Engineer: The target is a HIT domain-containing protein from Bacillota.

Target sequence: MGFKDFMNNQWPDQCMGCSVGKGDMLPPGGIIYGTENFVLHQDPDVPLSGFLIVAAKNHIRSIAELTLEESTELFQLVYKARVAMKEVCGINEVTIIQEERSGHFHLWLLPRYQWMNDKFGNSLNNIREIMNYSKENLKTENDIDAVLLAVEKLREAFN

Starting minibinder: MFNEEELAEDLIFVLRRLLKFLKNGKKNGDSEKVVKQNAQQSIQLAKRLALRLLREAKEKGGSTSSEEELEKEADEMVKFMVKAALKEEEEQ

Predicted complex (target, then binder):
């Protein structure tokens, strides 16, 4: 059985990245922007406003599998996303995370809000704790709508 | 209560953005699928915001509408606003 996102949409029992890349599933708020090989969207599990994923459409594990042209495409998208997070959402600090053990290449662009620092400290050690807290505690209607509104604003900035 | 103006402003923003996608998508040659998906996401958010506005109005005004009736009203309100906005753009 697959997973339910924070909008209660049921995802198939398959690779999440493949589901998005093939167009089988739409993350909350939809796709913000797509290039030939990559997509930008909200993290579907953690209802944290401005928490973005840049993911490969194809099932590749590592940046090392990209051509130079694809690597350039990737970093242009990451740059545009980071600028949009600041200019559209007022996000002044971001932690970018990549872990190859997931099996499908993606980058987390995790916003670092003051409440996170106040509650957990400003350390890489607390990132999983911040995400788990958000999953369990930021699920009010207002929290979800703030996430979706941020996606709409970011999409406007790319299109 | 104090959130009504913010909700209304957010709803208006979402609807104006939907109109921009419908016009620019056709202008920029975006596929029908891309235009439809973007429109559906904007409409879904607009309905969520409209429903919240209707719930607040119900609580302040003492309306007896059921949640199902408010959901239907939100759907109709969004459809009406989209149709009106598209008509205004065509007249400009």
């Amino acid at each position: 059985m697959g997973f339910k996102d924070f909008m209660n949409n049921q995802w198939p029992d398959q690779c999440m990245g493949c589901s998005v890349g093939k167009g089988d599933m739409l993350p909350p708020g939809g796709i913000i922007y797509g290039t030939e090989n990559f997509v930008l969207h909200q993290d579907p599990d953690v209802p944290l406003s401005g928490f973005l994923i840049v993911a490969a459409k194809n099932h590749i594990r590592s940046i090392a599998e990209l051509t130079l042209e694809e690597s350039t495409e990737l970093f242009q998208l990451v740059y545009k996303a980071r600028v949009a997070m600041k200019e559209v959402c007022g996000i002044n600090e971001v932690t970018i995370i990549q872990e190859e053990r997931s099996g499908h290449f993606h980058l987390w662009l995790l916003p670092r809000y003051q409440w996170m620092n106040d509650k957990f400290g400003n350390s890489l050690n607390n990132i999983r704790e911040i995400m788990n807290y958000s999953k369990e505690n930021l699920k009010t209607e207002n929290d979800i709508d703030a996430v979706l509104l941020a996606v709409e604003k970011l999409r406007e900035a790319f299109n | 209560m104090f959130n009504e103006e913010e909700l209304a402003e957010d709803l208006i923003f979402v609807l104006r953005r939907l109109l921009k996608f419908l016009k620019n998508g056709k202008k920029n040659g975006d596929s029908e699928k891309v235009v439809k998906q973007n429109a559906q996401q904007s409409i879904q958010l607009a309905k969520r915001l409209a429903l919240r506005l209707l719930r607040e109005a119900k609580e302040k005004g003492g309306s007896t509408s059921s949640e199902e009736e408010l959901e239907k009203e939100a759907d109709e309100m969004v459809k009406f606003m989209v149709k009106a906005a598209l008509k205004e753009e065509e007249e400009q």

Analyst: Every structure and binding outcome here is a prediction, with no measurement behind it.

Engineer: The first mutant puts asparagine in place of the binder's Arg17, in helix 1. The arginine touches the target's Glu152 and Glu156, forms a salt bridge with Glu152, and lies near its Arg155. What happens?

Analyst: Computed binding goes up, and this mutant becomes the incumbent. Asn17 hydrogen-bonds to both the side chain and backbone of Glu152 and still touches Glu156, while the binder's Val14 gains contact with Glu152. A short, neutral amide probably fits better and avoids repelling Arg155.

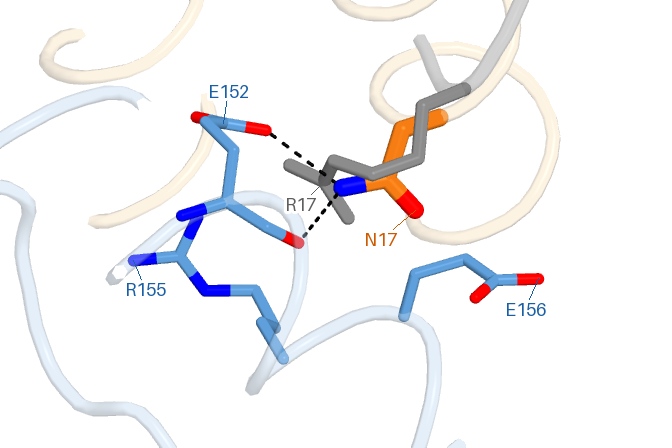
Asparagine in place of Arg17 near the target's Glu152, Arg155 and Glu156, with the old side chain gray, the new one orange and target residues blue. In every panel, a dashed line is a polar contact in that particular model; some don't hold up in repeat predictions, and the text doesn't count them.

Engineer: What about threonine in place of Leu45, in helix 2? The leucine rests against the target's Leu148, Leu149 and Glu152.

Analyst: Computed binding goes down, so leucine stays. Threonine only grazes Leu148 and Glu152, and presumably covers less of this greasy patch.

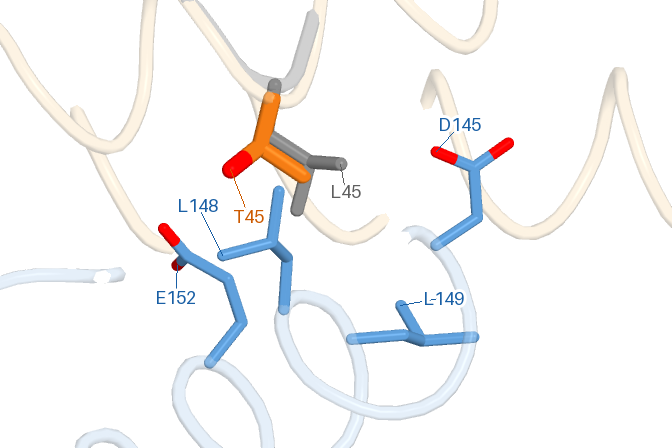
Threonine in place of Leu45, with the target's Leu148, Leu149 and Glu152.

Engineer: And isoleucine in place of Gln41, in helix 2? The glutamine lies against the target's loop residues Leu26, Gly29 and Gly30, hydrogen-bonding to the Gly29 backbone.

Analyst: That sends computed binding down. Isoleucine still meets both glycines but loses Leu26 and the hydrogen bond. Exposed loop backbone likely prefers a polar partner.

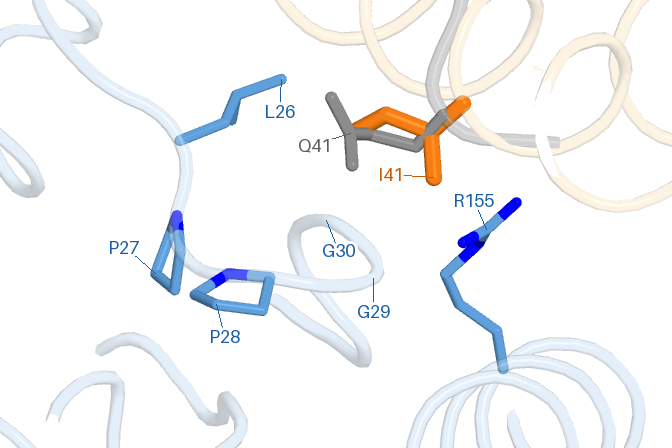
Isoleucine in place of Gln41, beside the target's loop from Leu26 to Gly30.

Engineer: Suppose glycine goes in place of Leu45, which touches the target's Leu148, Leu149 and Glu152?

Analyst: Computed binding goes down sharply. The position keeps no lasting target contact, although the binder's Phe13 picks up Leu149. Glycine leaves the patch uncovered and may also weaken the helix.

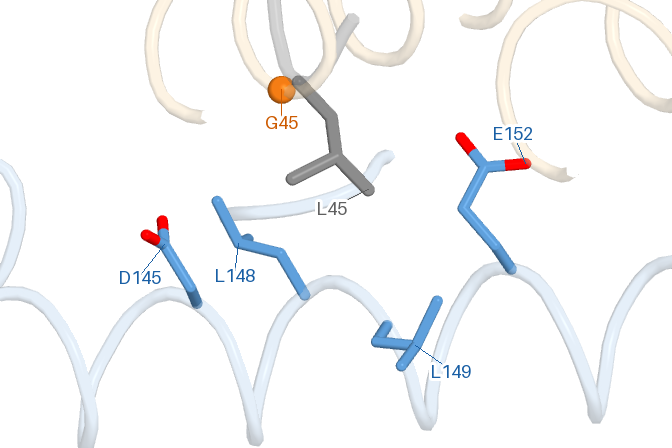
Glycine in place of Leu45, with the target's Leu148, Leu149 and Glu152.

Engineer: How about glutamate in place of Gln41, the residue hydrogen-bonded to the target's loop at Gly29?

Analyst: Computed binding holds about level, and the incumbent stands. Glutamate keeps the backbone hydrogen bond and the contacts with Leu26, Gly29 and Gly30. Shape and hydrogen bonding seem to matter more here than charge.

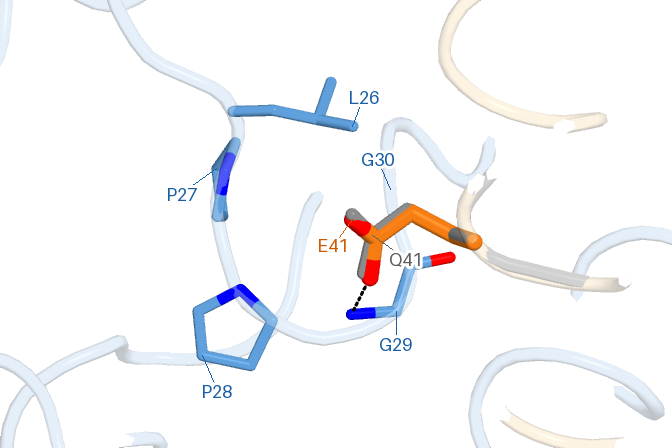
Glutamate in place of Gln41, with the target's Leu26, Gly29 and Gly30.

Engineer: Next is threonine in place of Asn38, in helix 2. The asparagine touches the target's Ile31 and Arg155 and hydrogen-bonds to the Ile31 backbone.

Analyst: Up goes computed binding, making this the incumbent, with Asn17 and Thr38. Threonine keeps the hydrogen bond and the Arg155 contact, and nestles against Gly30. Its compact branch may suit the loop better. Contacts also shift elsewhere: the binder's Phe2 reaches the target's Leu149, and its Lys20 and Asn28 reach Asn159, while Phe21 loses Asn159 and Gln41 loses Leu26. The benefit may therefore be spread out.

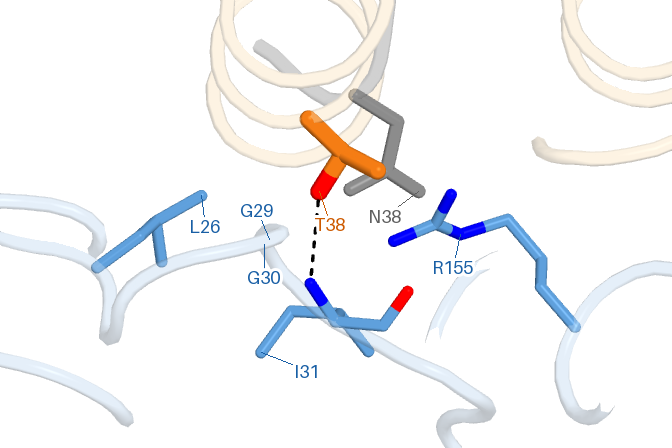
Threonine in place of Asn38, with the target's Gly30, Ile31 and Arg155.

Engineer: What does threonine in place of Phe21 do? That helix 1 ring leans on the target's Arg155.

Analyst: It takes computed binding down, so phenylalanine stays. Threonine merely brushes Arg155 and Asn159, and the binder's Lys33 loses its salt bridge to the target's Asp24. A broad aromatic face is plausibly the better partner for arginine.

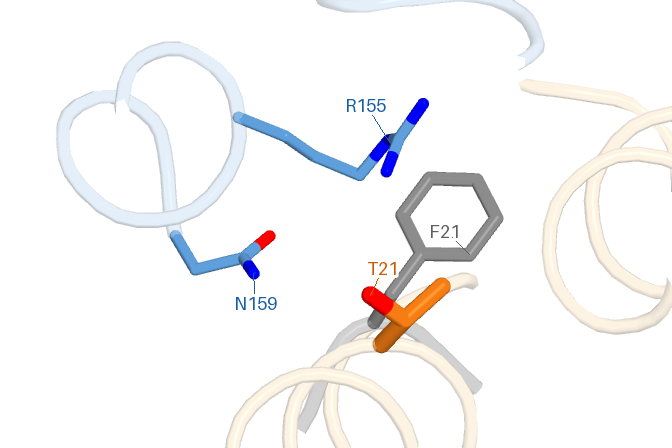
Threonine in place of Phe21, with the target's Arg155 and Asn159.

Engineer: Consider arginine in place of Asn28, in helix 1. The asparagine touches the target's Tyr33 and hydrogen-bonds to its Asn159.

Analyst: There is little change in computed binding, and the edit is left behind. Arginine keeps both interactions and adds a hydrogen bond to the target's Ile32 backbone. The cost of pinning down a flexible side chain may cancel that gain.

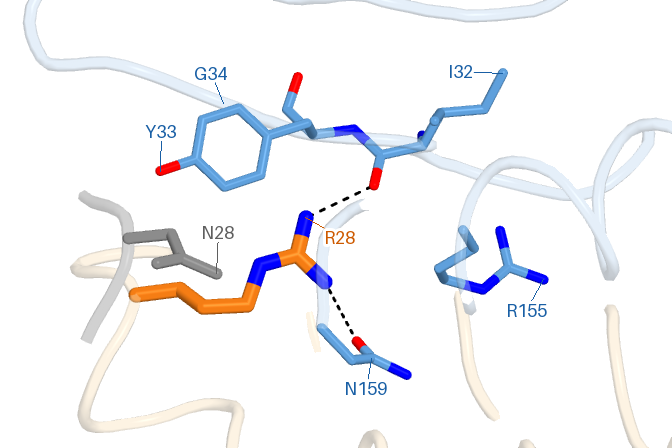
Arginine in place of Asn28, with the target's Ile32, Tyr33 and Asn159.

Engineer: And aspartate in place of Leu49? This helix 2 leucine makes only faint contact with the target's Asp145 and Leu149.

Analyst: Computed binding goes down steeply. No reliable bound arrangement emerges, so there are no new contacts to read. A negative charge beside Asp145 and a hydrophobic leucine is a plausible cause.

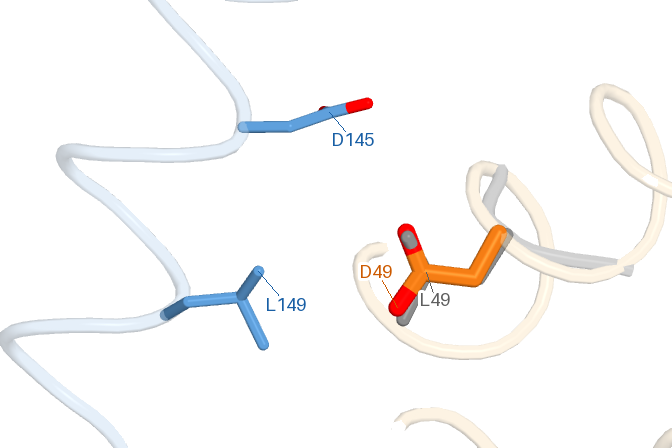
Aspartate in place of Leu49, laid onto the incumbent's pose, near the target's Asp145 and Leu149.

Engineer: What of phenylalanine in place of Leu45, against the target's Leu148, Leu149 and Glu152?

Analyst: Computed binding stays about the same, so the incumbent keeps leucine. The ring retains all three contacts and adds the target's Asp145. There appears to be room for extra bulk, but no reward for it.

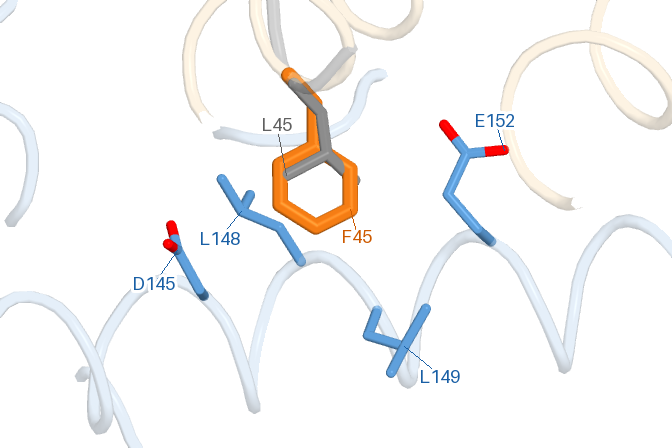
Phenylalanine in place of Leu45, with the target's Asp145, Leu148, Leu149 and Glu152.

Engineer: Now arginine in place of Asn17, restoring the starting residue alongside Thr38. The asparagine hydrogen-bonds to the target's Glu152 and touches its Glu156.

Analyst: Computed binding goes down by a wide margin, and Asn17 stays. Arginine forms a salt bridge with Glu156 but gives up the Glu152 hydrogen bonds. The binder's Lys20 loses its own bridge to Glu156, and its Phe2 and Val14 lose contacts too. Arginine may simply be displacing a neighbor from the same acid.

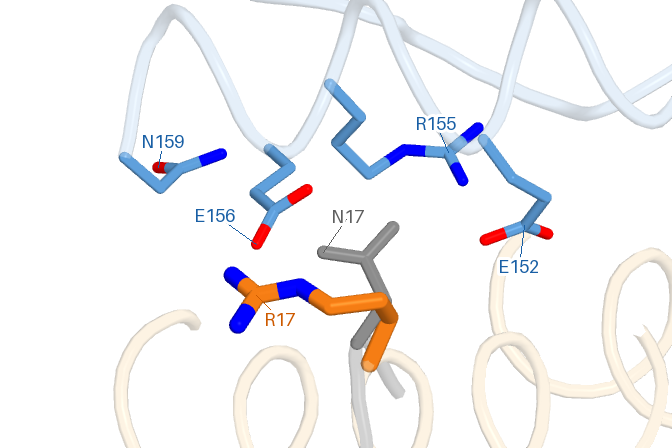
Arginine in place of Asn17, with the target's Glu152, Arg155 and Glu156.

Engineer: How does histidine in place of Val14 fare? The valine, in helix 1, sits against the target's Glu152.

Analyst: The result is a large step down in computed binding. Histidine touches and hydrogen-bonds to Glu152, but the binder shifts position and Asn17 loses its hydrogen bonds to that residue. New polar contacts elsewhere do not compensate. The larger ring probably crowds the site.

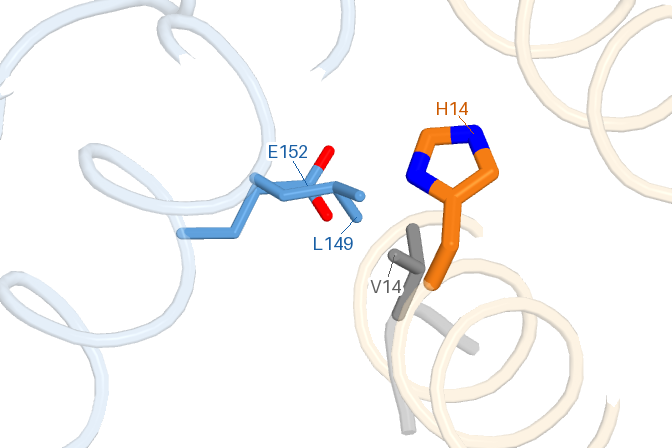
Histidine in place of Val14, with the target's Leu149 and Glu152.

Engineer: Take threonine in place of Leu45 again, now with Thr38 present. The leucine still touches the target's Leu148, Leu149 and Glu152.

Analyst: This time computed binding is roughly unchanged, and the incumbent remains. Threonine again only skims Leu148 and Glu152, but the binder's Arg48 now lies against the target's Ile144 and Leu148. That may make up for the lost coverage, suggesting that an edit's cost depends on its surroundings.

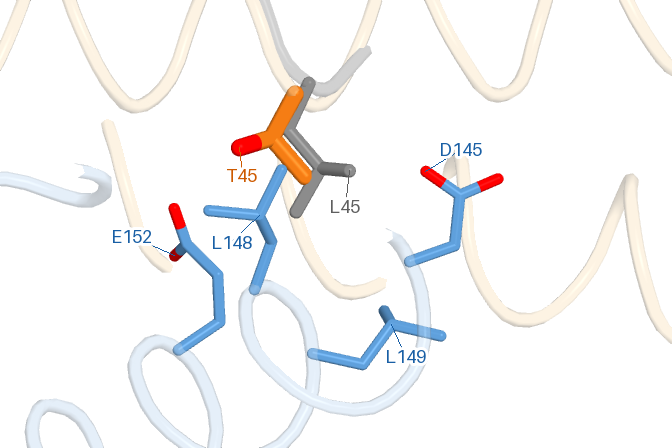
Threonine in place of Leu45 in the Thr38 design, with the target's Leu148, Leu149 and Glu152.

Engineer: What about tryptophan in place of Leu49, with its light touch on the target's Asp145 and Leu149?

Analyst: Computed binding goes far down. Tryptophan presses on both residues, yet the binder's Phe2, Asp10 and Leu45 all lose contact with Leu149. The bulky ring seems to gain its contacts at their expense.

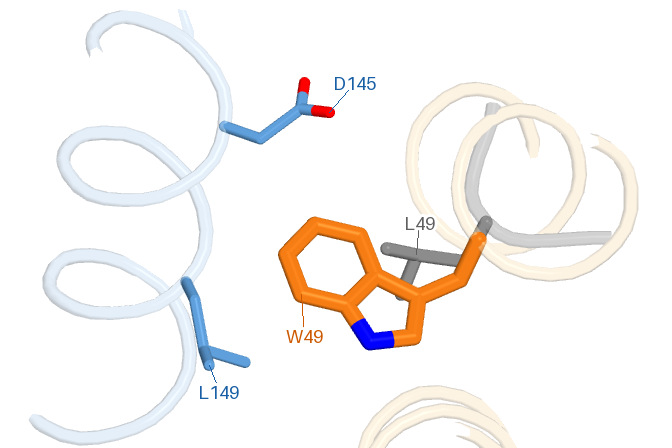
Tryptophan in place of Leu49, with the target's Asp145 and Leu149.

Engineer: And isoleucine in place of Gln41 with Thr38 present? Here the glutamine touches the target's Gly29 and Gly30 and hydrogen-bonds to the Gly29 backbone.

Analyst: Computed binding goes down here too. Isoleucine touches the target's Leu26 and Gly29 but cannot make the hydrogen bond. Both isoleucine mutants lack that bond, while glutamate keeps it, which points to its importance.

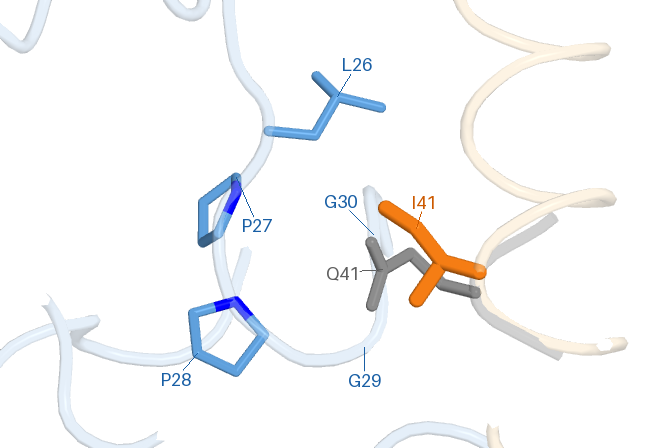
Isoleucine in place of Gln41 in the Thr38 design, with the target's Leu26, Gly29 and Gly30.

Engineer: Which design comes out best?

Analyst: The incumbent with asparagine in place of Arg17 and threonine in place of Asn38. Its computed binding is far above the starting design's, and its interface is predicted with confidence.

Final sequence: MFNEEELAEDLIFVLRNLLKFLKNGKKNGDSEKVVKQTAQQSIQLAKRLALRLLREAKEKGGSTSSEEELEKEADEMVKFMVKAALKEEEEQ

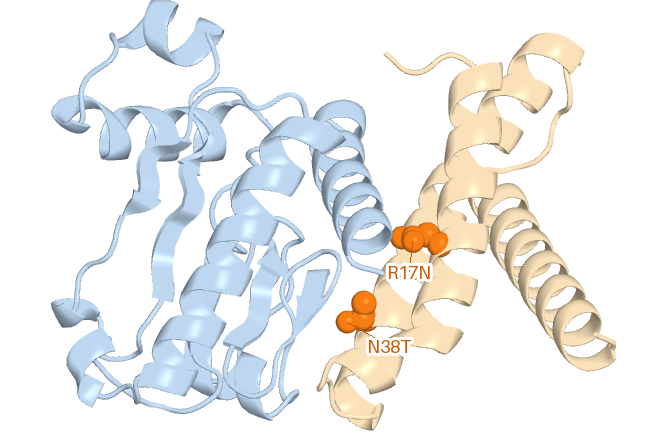
The final complex, with the target pale blue, the binder pale orange and the changed side chains, Asn17 and Thr38, as orange spheres.

Engineer: So what does this target want from a binder?

Analyst: Along the target's helix, the predictions favor a short, neutral hydrogen-bonding residue at binder position 17, facing Glu152, with a small neighbor such as Val14. They favor an aromatic ring at 21 against Arg155, and a sizeable hydrophobic residue at 45 over Leu148 and Leu149, though threonine can pass there alongside Thr38. Position 49 does best with a moderate hydrophobe such as leucine.

At the target's loop, they favor backbone hydrogen bonds from threonine at binder position 38 and glutamine or glutamate at 41. The binder's Lys20, Arg48, Arg52 and Arg55 also form salt bridges with the target's Glu156, Asp145 and Glu141, although no mutant tests them directly.

The predictions argue against arginine at 17, histidine at 14, threonine at 21, isoleucine at 41, glycine at 45, and acid or great bulk at 49. A new contact is worth little if it costs the neighbors theirs.